Antibody variants against a DUF1292 protein

A loop glutamate, surrounded by side chains from both antibody chains, was the most distinctive residue of this site. It belonged to the target, a DUF1292 domain-containing protein from Bacillales.

Target sequence: MSVTYKGKEITLVQDPYIDGVSGQRPHYKATGEDVEGNEYLVTWDVKDNWEEIEDESEMCDWNQYEVQQA

Starting antibody Fv: VH: EVQLLESGGGLVQPGGSLRLSCAASGFEVGKYRMSWVRQAPGKGLEWVSSIMPFSSKAYYADSVKGRFTISRDNSKNTLYLQMNSLRAEDTAVYYCARVLYSLPGKSHEFDVWGQGTTVTVSS VL: QAVLTQPASLSASPGASASLTCTLRSGLSVGDYSIYWYQQKPGSPPQYLLRYKSDSDKQQGSGVPSRFSGSKDASANAGILLISGLQSEDEADYYCMIRQSPAGVFGGGTKLTVL

Structure prediction before any mutation:
Amino acid sequence: MSVTYKGKEITLVQDPYIDGVSGQRPHYKATGEDVEGNEYLVTWDVKDNWEEIEDESEMCDWNQYEVQQA
Amino acid sequence: EVQLLESGGGLVQPGGSLRLSCAASGFEVGKYRMSWVRQAPGKGLEWVSSIMPFSSKAYYADSVKGRFTISRDNSKNTLYLQMNSLRAEDTAVYYCARVLYSLPGKSHEFDVWGQGTTVTVSS
Amino acid sequence: QAVLTQPASLSASPGASASLTCTLRSGLSVGDYSIYWYQQKPGSPPQYLLRYKSDSDKQQGSGVPSRFSGSKDASANAGILLISGLQSEDEADYYCMIRQSPAGVFGGGTKLTVL
């Protein structure tokens, strides 16, 4: 799976997984790399109704992400 | 290493109550969907209940709805199953199990199981 | 009618292959589901083997040998667990499972005997 950041393709090196602080709104995250080996953190916000969503594939809009160079 | 250890099983009379515990190590129980699955003597596996990650939202099999309550205590890293109004058909080995979701299109159901704890409901 | 049907028993010789079926009831289509497989030996908890939805959407459990694989037979409306190169330690009960949200629904299990 890949995302785009500033015209670069960033390939995920792990499947997205849920994380956060218990009792607070969580997010999904995954580490990615570009072709030069630079590391990135990709995050996805959960939907507003996330607490009622049982199907994990529906937890996020997977096309709406934020990227942060590590 | 990831481990789950159930306890609290025993012999109980019909109509009685028990609370099962599942101590987790190697991961934070509040960050995963956690489930109870049971197996009656000589029978197959039956899903009982699940609790969602980062949430108190819970789901139950019809056979236990209204009698059983799943919960967890993140400070003790422990999952619970409160079983009330027990019936003979609740006699089983009770396993706790972790569900690891990964997306998109990849989900990992019951990837880690405990050793089980035995509940016997008998007069 | 049971949601998932598995034959109660199956026998096969060491070194051969065993094909374990998990048939969905009428009204469900095997193409719509990931099929999960678990192995259980006597006195032990179940262990996750693999998940199969399609050749591009599958997952092997940690430490599970590649001789275990999943497939589907659409004409039979069934998931299939193939165990090739059977070994004596493969003698066990095998369960299939599908998610019918919020439930995990298990088949009745197949006892595999390696003779």
């Amino acid at each position: 799976m890949s995302v785009t950041y500033k015209g670069k393709e960033i390939t995920l090196v792990q499947d997205p997984y849920i994380d956060g602080v218990s009792g607070q709104r969580p997010h999904y995250k995954a580490t990615g790399e570009d072709v030069e080996g630079n590391e990135y953190l990709v995050t996805w916000d959960v939907k507003d109704n996330w607490e009622e969503i049982e199907d994990e594939s529906e937890m996020c809009d997977w096309n709406q992400y934020e990227v942060q160079q590590a | 290493e990831v481990q789950l250890l159930e306890s609290g099983g025993g012999l109980v009379q019909p109509g009685g109550s028990l609370r099962l515990s599942c101590a987790a190590s190697g991961f934070e129980v509040g960050k995963y969907r956690m489930s109870w699955v049971r197996q009656a003597p000589g029978k197959g596996l039956e899903w009982v209940s699940s609790i969602m990650p980062f949430s108190s939202k819970a789901y139950y099999a019809d056979s236990v709805k209204g009698r059983f309550t799943i919960s967890r205590d993140n400070s003790k890293n422990t999952l619970y199953l409160q079983m009330n109004s027990l019936r003979a058909e609740d006699t089983a080995v009770y396993y706790c199990a972790r569900v690891l979701y990964s997306l998109p299109g990849k989900s990992h159901e019951f990837d880690v199981w405990g050793q089980g704890t035995t509940v016997t409901v008998s007069s | 009618q049971a949601v998932l049907t598995q034959p109660a028993s199956l026998s096969a010789s060491p070194g051969a292959s065993a094909s374990l079926t998990c048939t969905l009831r009428s009204g469900l289509s095997v193409g719509d589901y990931s099929i999960y497989w678990y192995q259980q030996k006597p006195g032990s908890p179940p262990q996750y083997l693999l998940r199969y939805k399609s050749d591009s959407d599958k997952q092997q459990g940690s430490g599970v040998p590649s001789r275990f694989s999943g497939s589907k037979d659409a004409s039979a409306n069934a998931g299939i667990l193939l165990i090739s190169g059977l070994q004596s330690e493969d003698e066990a009960d095998y369960y299939c499972m599908i998610r019918q949200s919020p439930a995990g629904v298990f088949g009745g299990g197949t006892k595999l005997t390696v003779l």

All structures and outcomes here were computed, not measured. HC and LC mark the antibody's heavy and light chains, each numbered sequentially, and residues without a chain label are the target's.

That glutamate, Glu54, initially formed salt bridges with HC Arg33 and LC Arg99 and a hydrogen bond with LC Ser101, while HC Met52, HC Tyr59 and LC Pro102 packed around it. The starting design served as the reference until a variant improved on it, and each variant was built from the reference of the moment.

With HC Y59R+L103H+P104F, the antibody was predicted to bind far less tightly. HC Tyr59 had rested on Glu54 and HC Leu103 on Trp62, while HC Pro104 had no steady partner. The variant could not be placed reliably, so the responsible substitution was unclear.

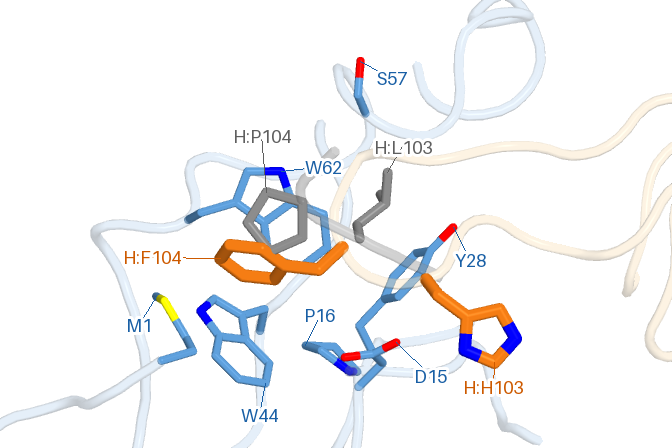
HC L103H+P104F is shown near Asp15, Pro16 and Trp62, with old side chains gray, new ones orange and target residues blue. The close-ups each come from a single predicted structure, whose polar contacts are dashed; the text goes by what most predictions agree on, which may be fewer bonds.

HC R33N+F54V pushed predicted binding sharply downward. It removed a positive charge from Glu54 and the HC Phe54 ring from a patch comprising Ile18 through Val21, Pro26 and Trp50. No dependable pose emerged, and either loss could have been costly.

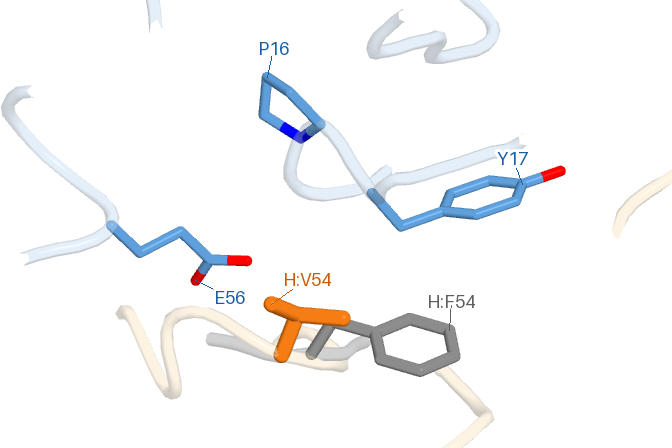
HC F54V is shown with Pro16, Tyr17 and Glu56, the old binder overlaid on the new pose.

The HC F54R + LC P102Y variant, set against the reference, was a far weaker predicted binder. Its position was uncertain. Arginine may have suited the ring's largely nonpolar patch poorly, and tyrosine may have crowded Glu54 where LC Pro102 had fitted.

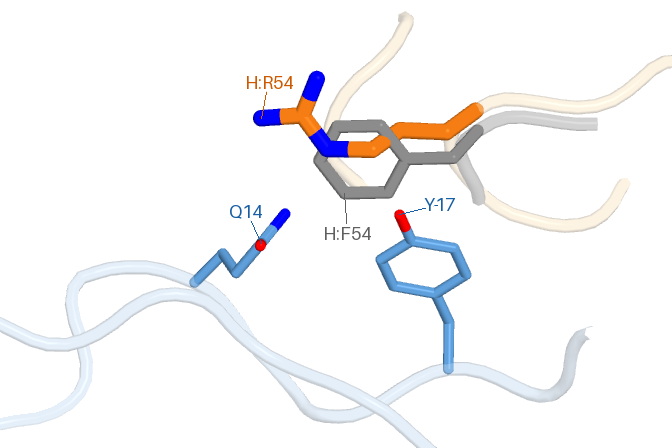
HC F54R is shown with Gln14 and Tyr17, the old binder overlaid on the new pose.

With HC Y101L + LC S101N, the antibody was expected to bind less tightly. The tyrosine had lain against Glu56, and the serine had hydrogen-bonded to Glu54. The new complex was too uncertain to show what replaced those contacts.

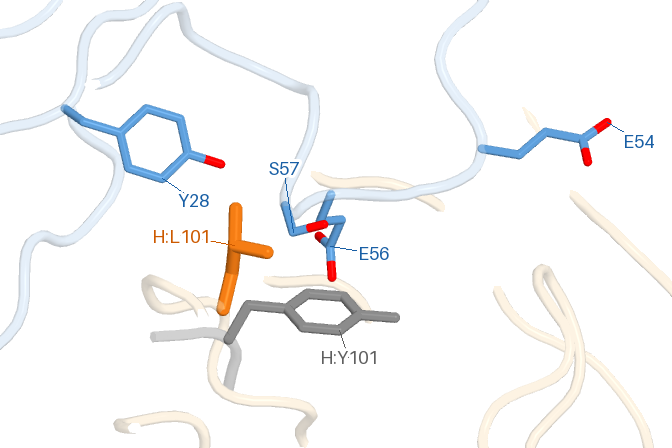
HC Y101L is shown near Tyr28, Glu54, Glu56 and Ser57.

HC S55K+S102K + LC P102K drove computed binding far down. HC Ser55 had grazed Trp50 and Glu51, HC Ser102 had touched Asp15 and made a backbone hydrogen bond to Glu56, and LC Pro102 had flanked Glu54. Long lysines may not have fitted despite the acidic surroundings, though there was no trustworthy pose to check.

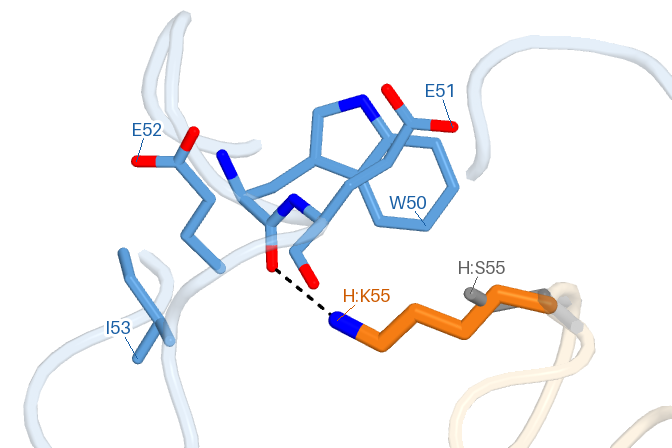
HC S55K is shown beside Trp50, Glu51, Glu52 and Ile53.

The HC L103K + LC S101H variant was modelled as a much weaker binder, with no settled placement. It put a charge where leucine had met Trp62 and a bulky ring where serine had bonded to Glu54, both plausible mismatches.

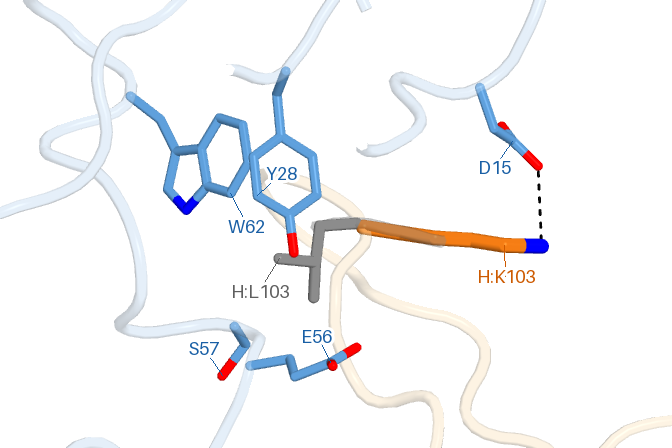
HC L103K is shown with Asp15, Tyr28 and Trp62.

With HC M52D + LC R99K, predicted binding was far looser, and the geometry was unresolved. Both original residues had contacted Glu54. Aspartate could have repelled that carboxylate, while lysine kept arginine's charge but lacked its broad hydrogen-bonding group.

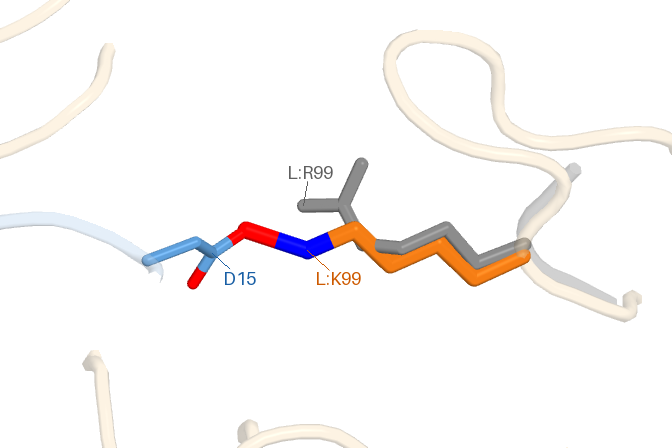
LC R99K is shown with Asp15, the old binder overlaid on the new pose.

HC G30L+Y101F+H108Q pushed predicted binding strongly upward and became the reference. HC Leu30 reached Ser22, where glycine had made no steady contact. HC Phe101 kept the tyrosine's contact with Glu56 and added Tyr28, Ser57 and Trp62, suggesting that the ring sat better without its hydroxyl. Neither histidine nor glutamine at HC position 108 had a steady partner, and HC Ser102 traded its backbone bond to Glu56 for a hydrogen bond to Asp15. The gain could not be assigned to any one substitution.

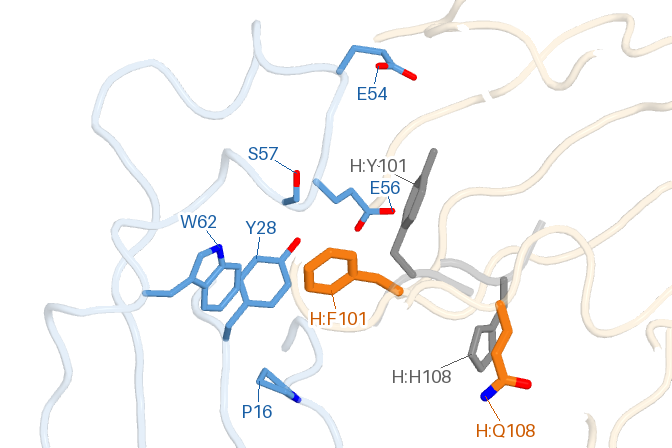
HC Y101F+H108Q is shown with Tyr28, Glu56, Ser57 and Trp62.

The HC P104M variant was a stronger predicted binder than this reference and replaced it. Proline had only brushed Ser57, whereas methionine packed against Met1, Asp15 and Pro16. Both HC Met104 and HC Leu103 gained backbone hydrogen bonds to Asp15. Proline lacks an amide hydrogen and restricts the main chain, so the benefit probably involved the backbone as well as the longer side chain.

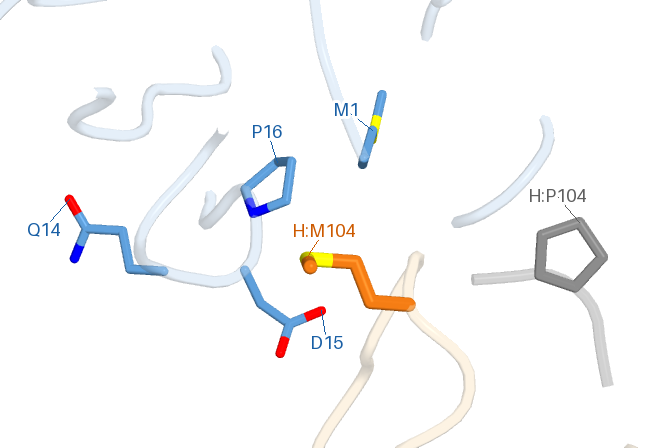
HC P104M is shown with Met1, Gln14, Asp15 and Pro16, the old binder overlaid on the new pose.

With HC R33K, the antibody was predicted to bind about as tightly, and the reference stayed. Lysine preserved the Glu54 salt bridge but not arginine's packing or its bond to that residue's backbone. Elsewhere, HC Met104 gained Leu12 and Gln14, and HC Phe54 lost Trp50. The positive charge seemed to be what mattered.

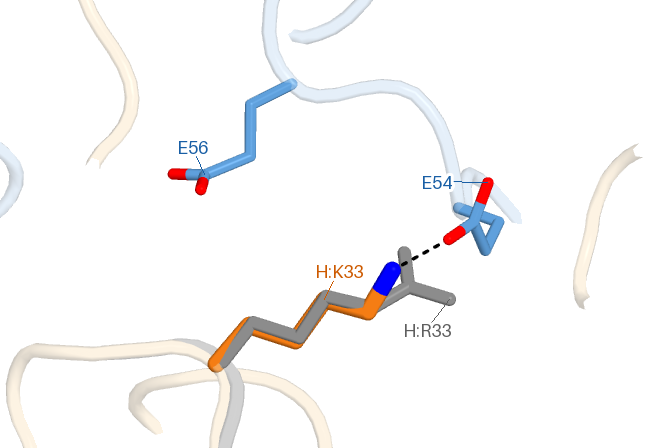
HC R33K is shown beside Glu54 and Glu56.

HC E28P+E109A moved computed binding upward and was carried forward. Neither position touched the target steadily before or after, so direct contacts did not explain this. Removing negative charges may have eased the approach to an acidic surface, or altered the loops. HC Phe101 was seen against Trp62 again and HC Met104 picked up Leu12 and Gln14, while HC Asn74 lost a hydrogen bond to Ser22.

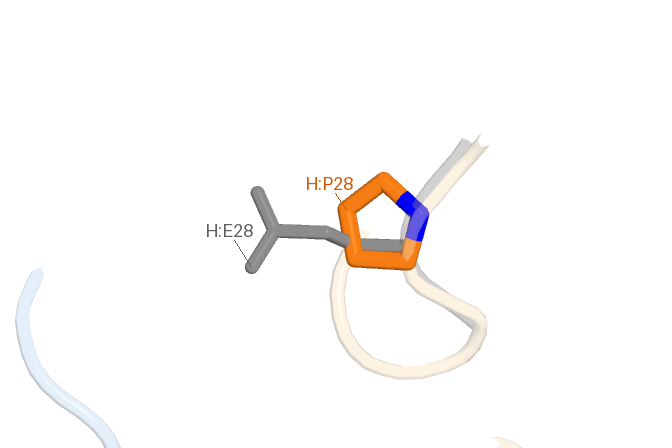
HC E28P is shown with no target residue close enough to draw.

The HC P53W+K57H+Q108R variant was a far weaker predicted binder and lacked a credible pose. In the reference, HC Pro53 lay on Ile18, HC Lys57 paired with Glu52, and HC Gln108 by now hydrogen-bonded to Asp55. Tryptophan's bulk and the loss of lysine's charge were both possible causes.

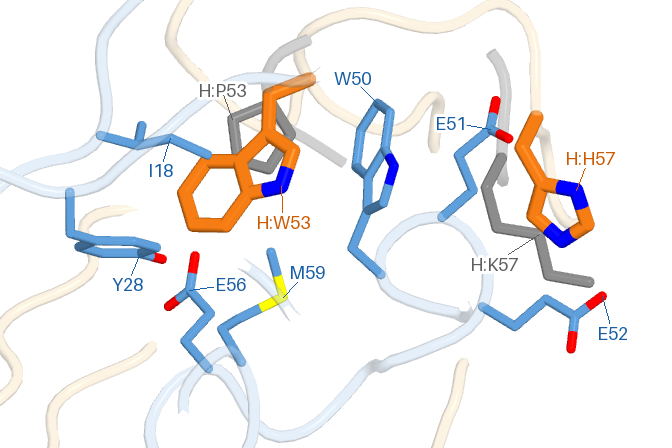
HC P53W+K57H is shown with Ile18, Trp50, Glu51 and Glu52.

With HC K57V, the antibody was expected to bind much less tightly. Valine touched Glu51 but could not replace the salt bridge to Glu52, and HC Phe54 lost Trp50. As a lone substitution, it pointed to that charge pair as an important anchor on this helical stretch.

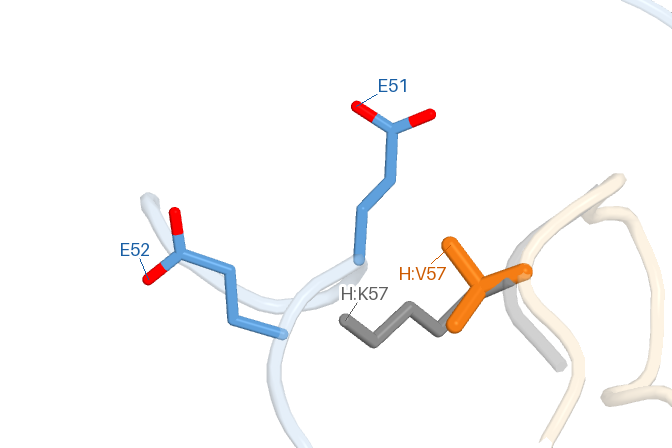
HC K57V is shown beside Glu51 and Glu52.

HC Y59K pushed predicted binding downward. Tyrosine had packed against Glu54, but lysine only skimmed it and Glu52. HC Met52 and LC Ser101 also lost their Glu54 contacts, and HC Phe54 lost Trp50, despite new contacts elsewhere with Glu51, Ile53 and Met59. The ring apparently helped enclose Glu54 in a way that another positive charge could not.

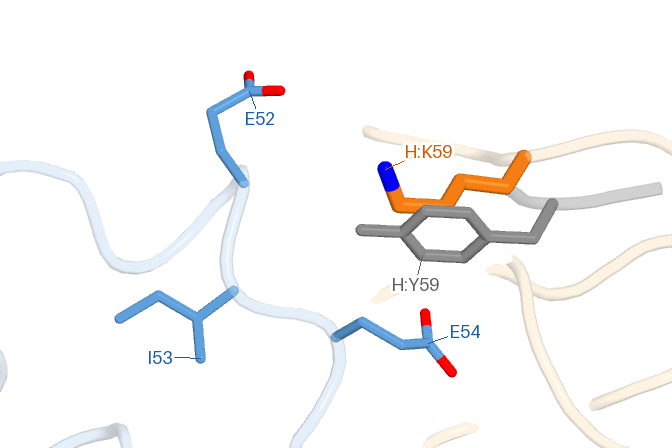
HC Y59K is shown with Glu52, Ile53 and Glu54.

The HC K31V+Q108R variant was a weaker modelled binder than the reference. Valine gave up lysine's salt bridge to Asp19 and hardly reached Ile18. Arginine exchanged glutamine's bond to Asp55 for salt bridges with Glu54 and Glu56. Among other shifts, HC Phe101 lost Trp62, and HC Met104 lost Leu12 and Gln14. The new charge pairs seemed insufficient to cover the losses.

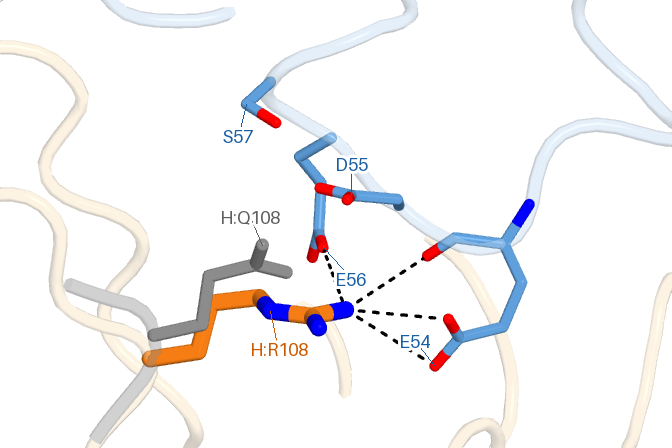
HC Q108R is shown with Glu54, Asp55, Glu56 and Ser57.

With HC K31I + LC S101N, the antibody was predicted to bind less tightly. Isoleucine packed against Ile18 at the expense of the Asp19 salt bridge, and asparagine touched Glu54 and Asp55 without serine's hydrogen bond. HC Arg33 switched its salt bridge from Glu54 to Glu56, and HC Met104 again lost Leu12 and Gln14. Packing appeared a poor replacement for these polar interactions.

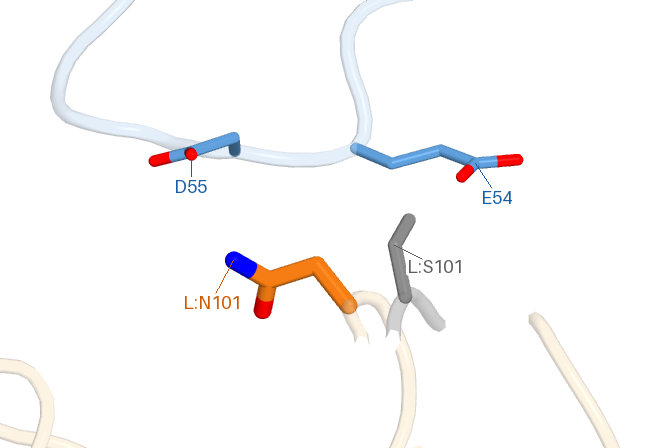
LC S101N is shown beside Glu54 and Asp55.

HC R33K, made on the current reference, left predicted binding basically unchanged, and arginine was retained. This time lysine kept both the salt bridge and the bond to the Glu54 backbone, losing only the packing. Either basic residue seemed adequate.

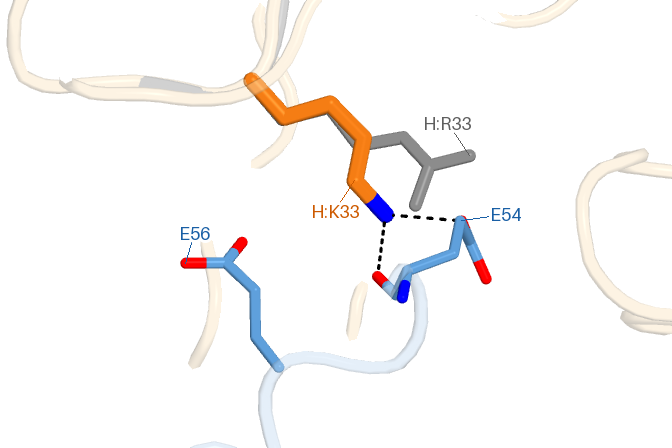
HC R33K is shown with Glu54 and Glu56.

The best design overall carried HC E28P+G30L+Y101F+P104M+H108Q+E109A with an unchanged LC. It was predicted to bind far better than the start, through a confidently modelled interface.

Final sequence: VH: EVQLLESGGGLVQPGGSLRLSCAASGFPVLKYRMSWVRQAPGKGLEWVSSIMPFSSKAYYADSVKGRFTISRDNSKNTLYLQMNSLRAEDTAVYYCARVLFSLMGKSQAFDVWGQGTTVTVSS VL: QAVLTQPASLSASPGASASLTCTLRSGLSVGDYSIYWYQQKPGSPPQYLLRYKSDSDKQQGSGVPSRFSGSKDASANAGILLISGLQSEDEADYYCMIRQSPAGVFGGGTKLTVL

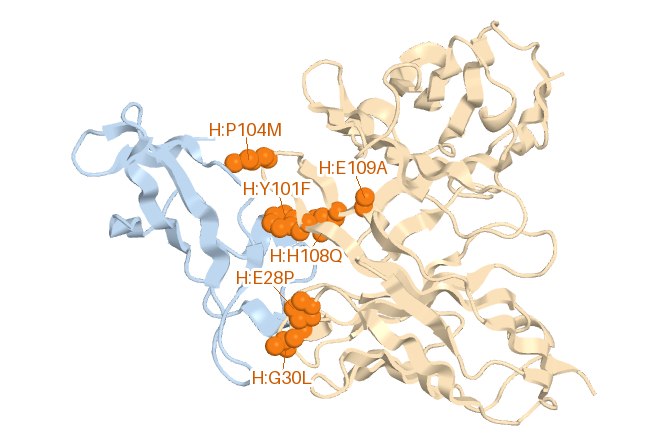
The whole final complex is shown with the target pale blue, the binder pale orange and side chains that differ from the start as orange spheres.

The predictions favored well-placed positive charges against this acidic site. The clearest case was HC Lys57 opposite Glu52, while support for HC Lys31 opposite Asp19 and LC Arg99 opposite Glu54 and Asp55 came only from combined substitutions. Glu54 was best served by arginine or lysine at HC position 33, the ring of HC Tyr59 and probably the small hydroxyl side chain of LC Ser101.

They also favored nonpolar packing nearby: aromatic HC Phe54 on the patch around Ile18 and Trp50, HC Phe101 and HC Leu103 against Trp62, and HC Met104 with its backbone free to bond to Asp15. Shedding acidic residues outside the interface seemed helpful too. The changes to avoid, on these predictions, were trading salt bridges for hydrophobic contacts, putting charges at packing positions and, more tentatively, enlarging the small residues that already fitted against the target.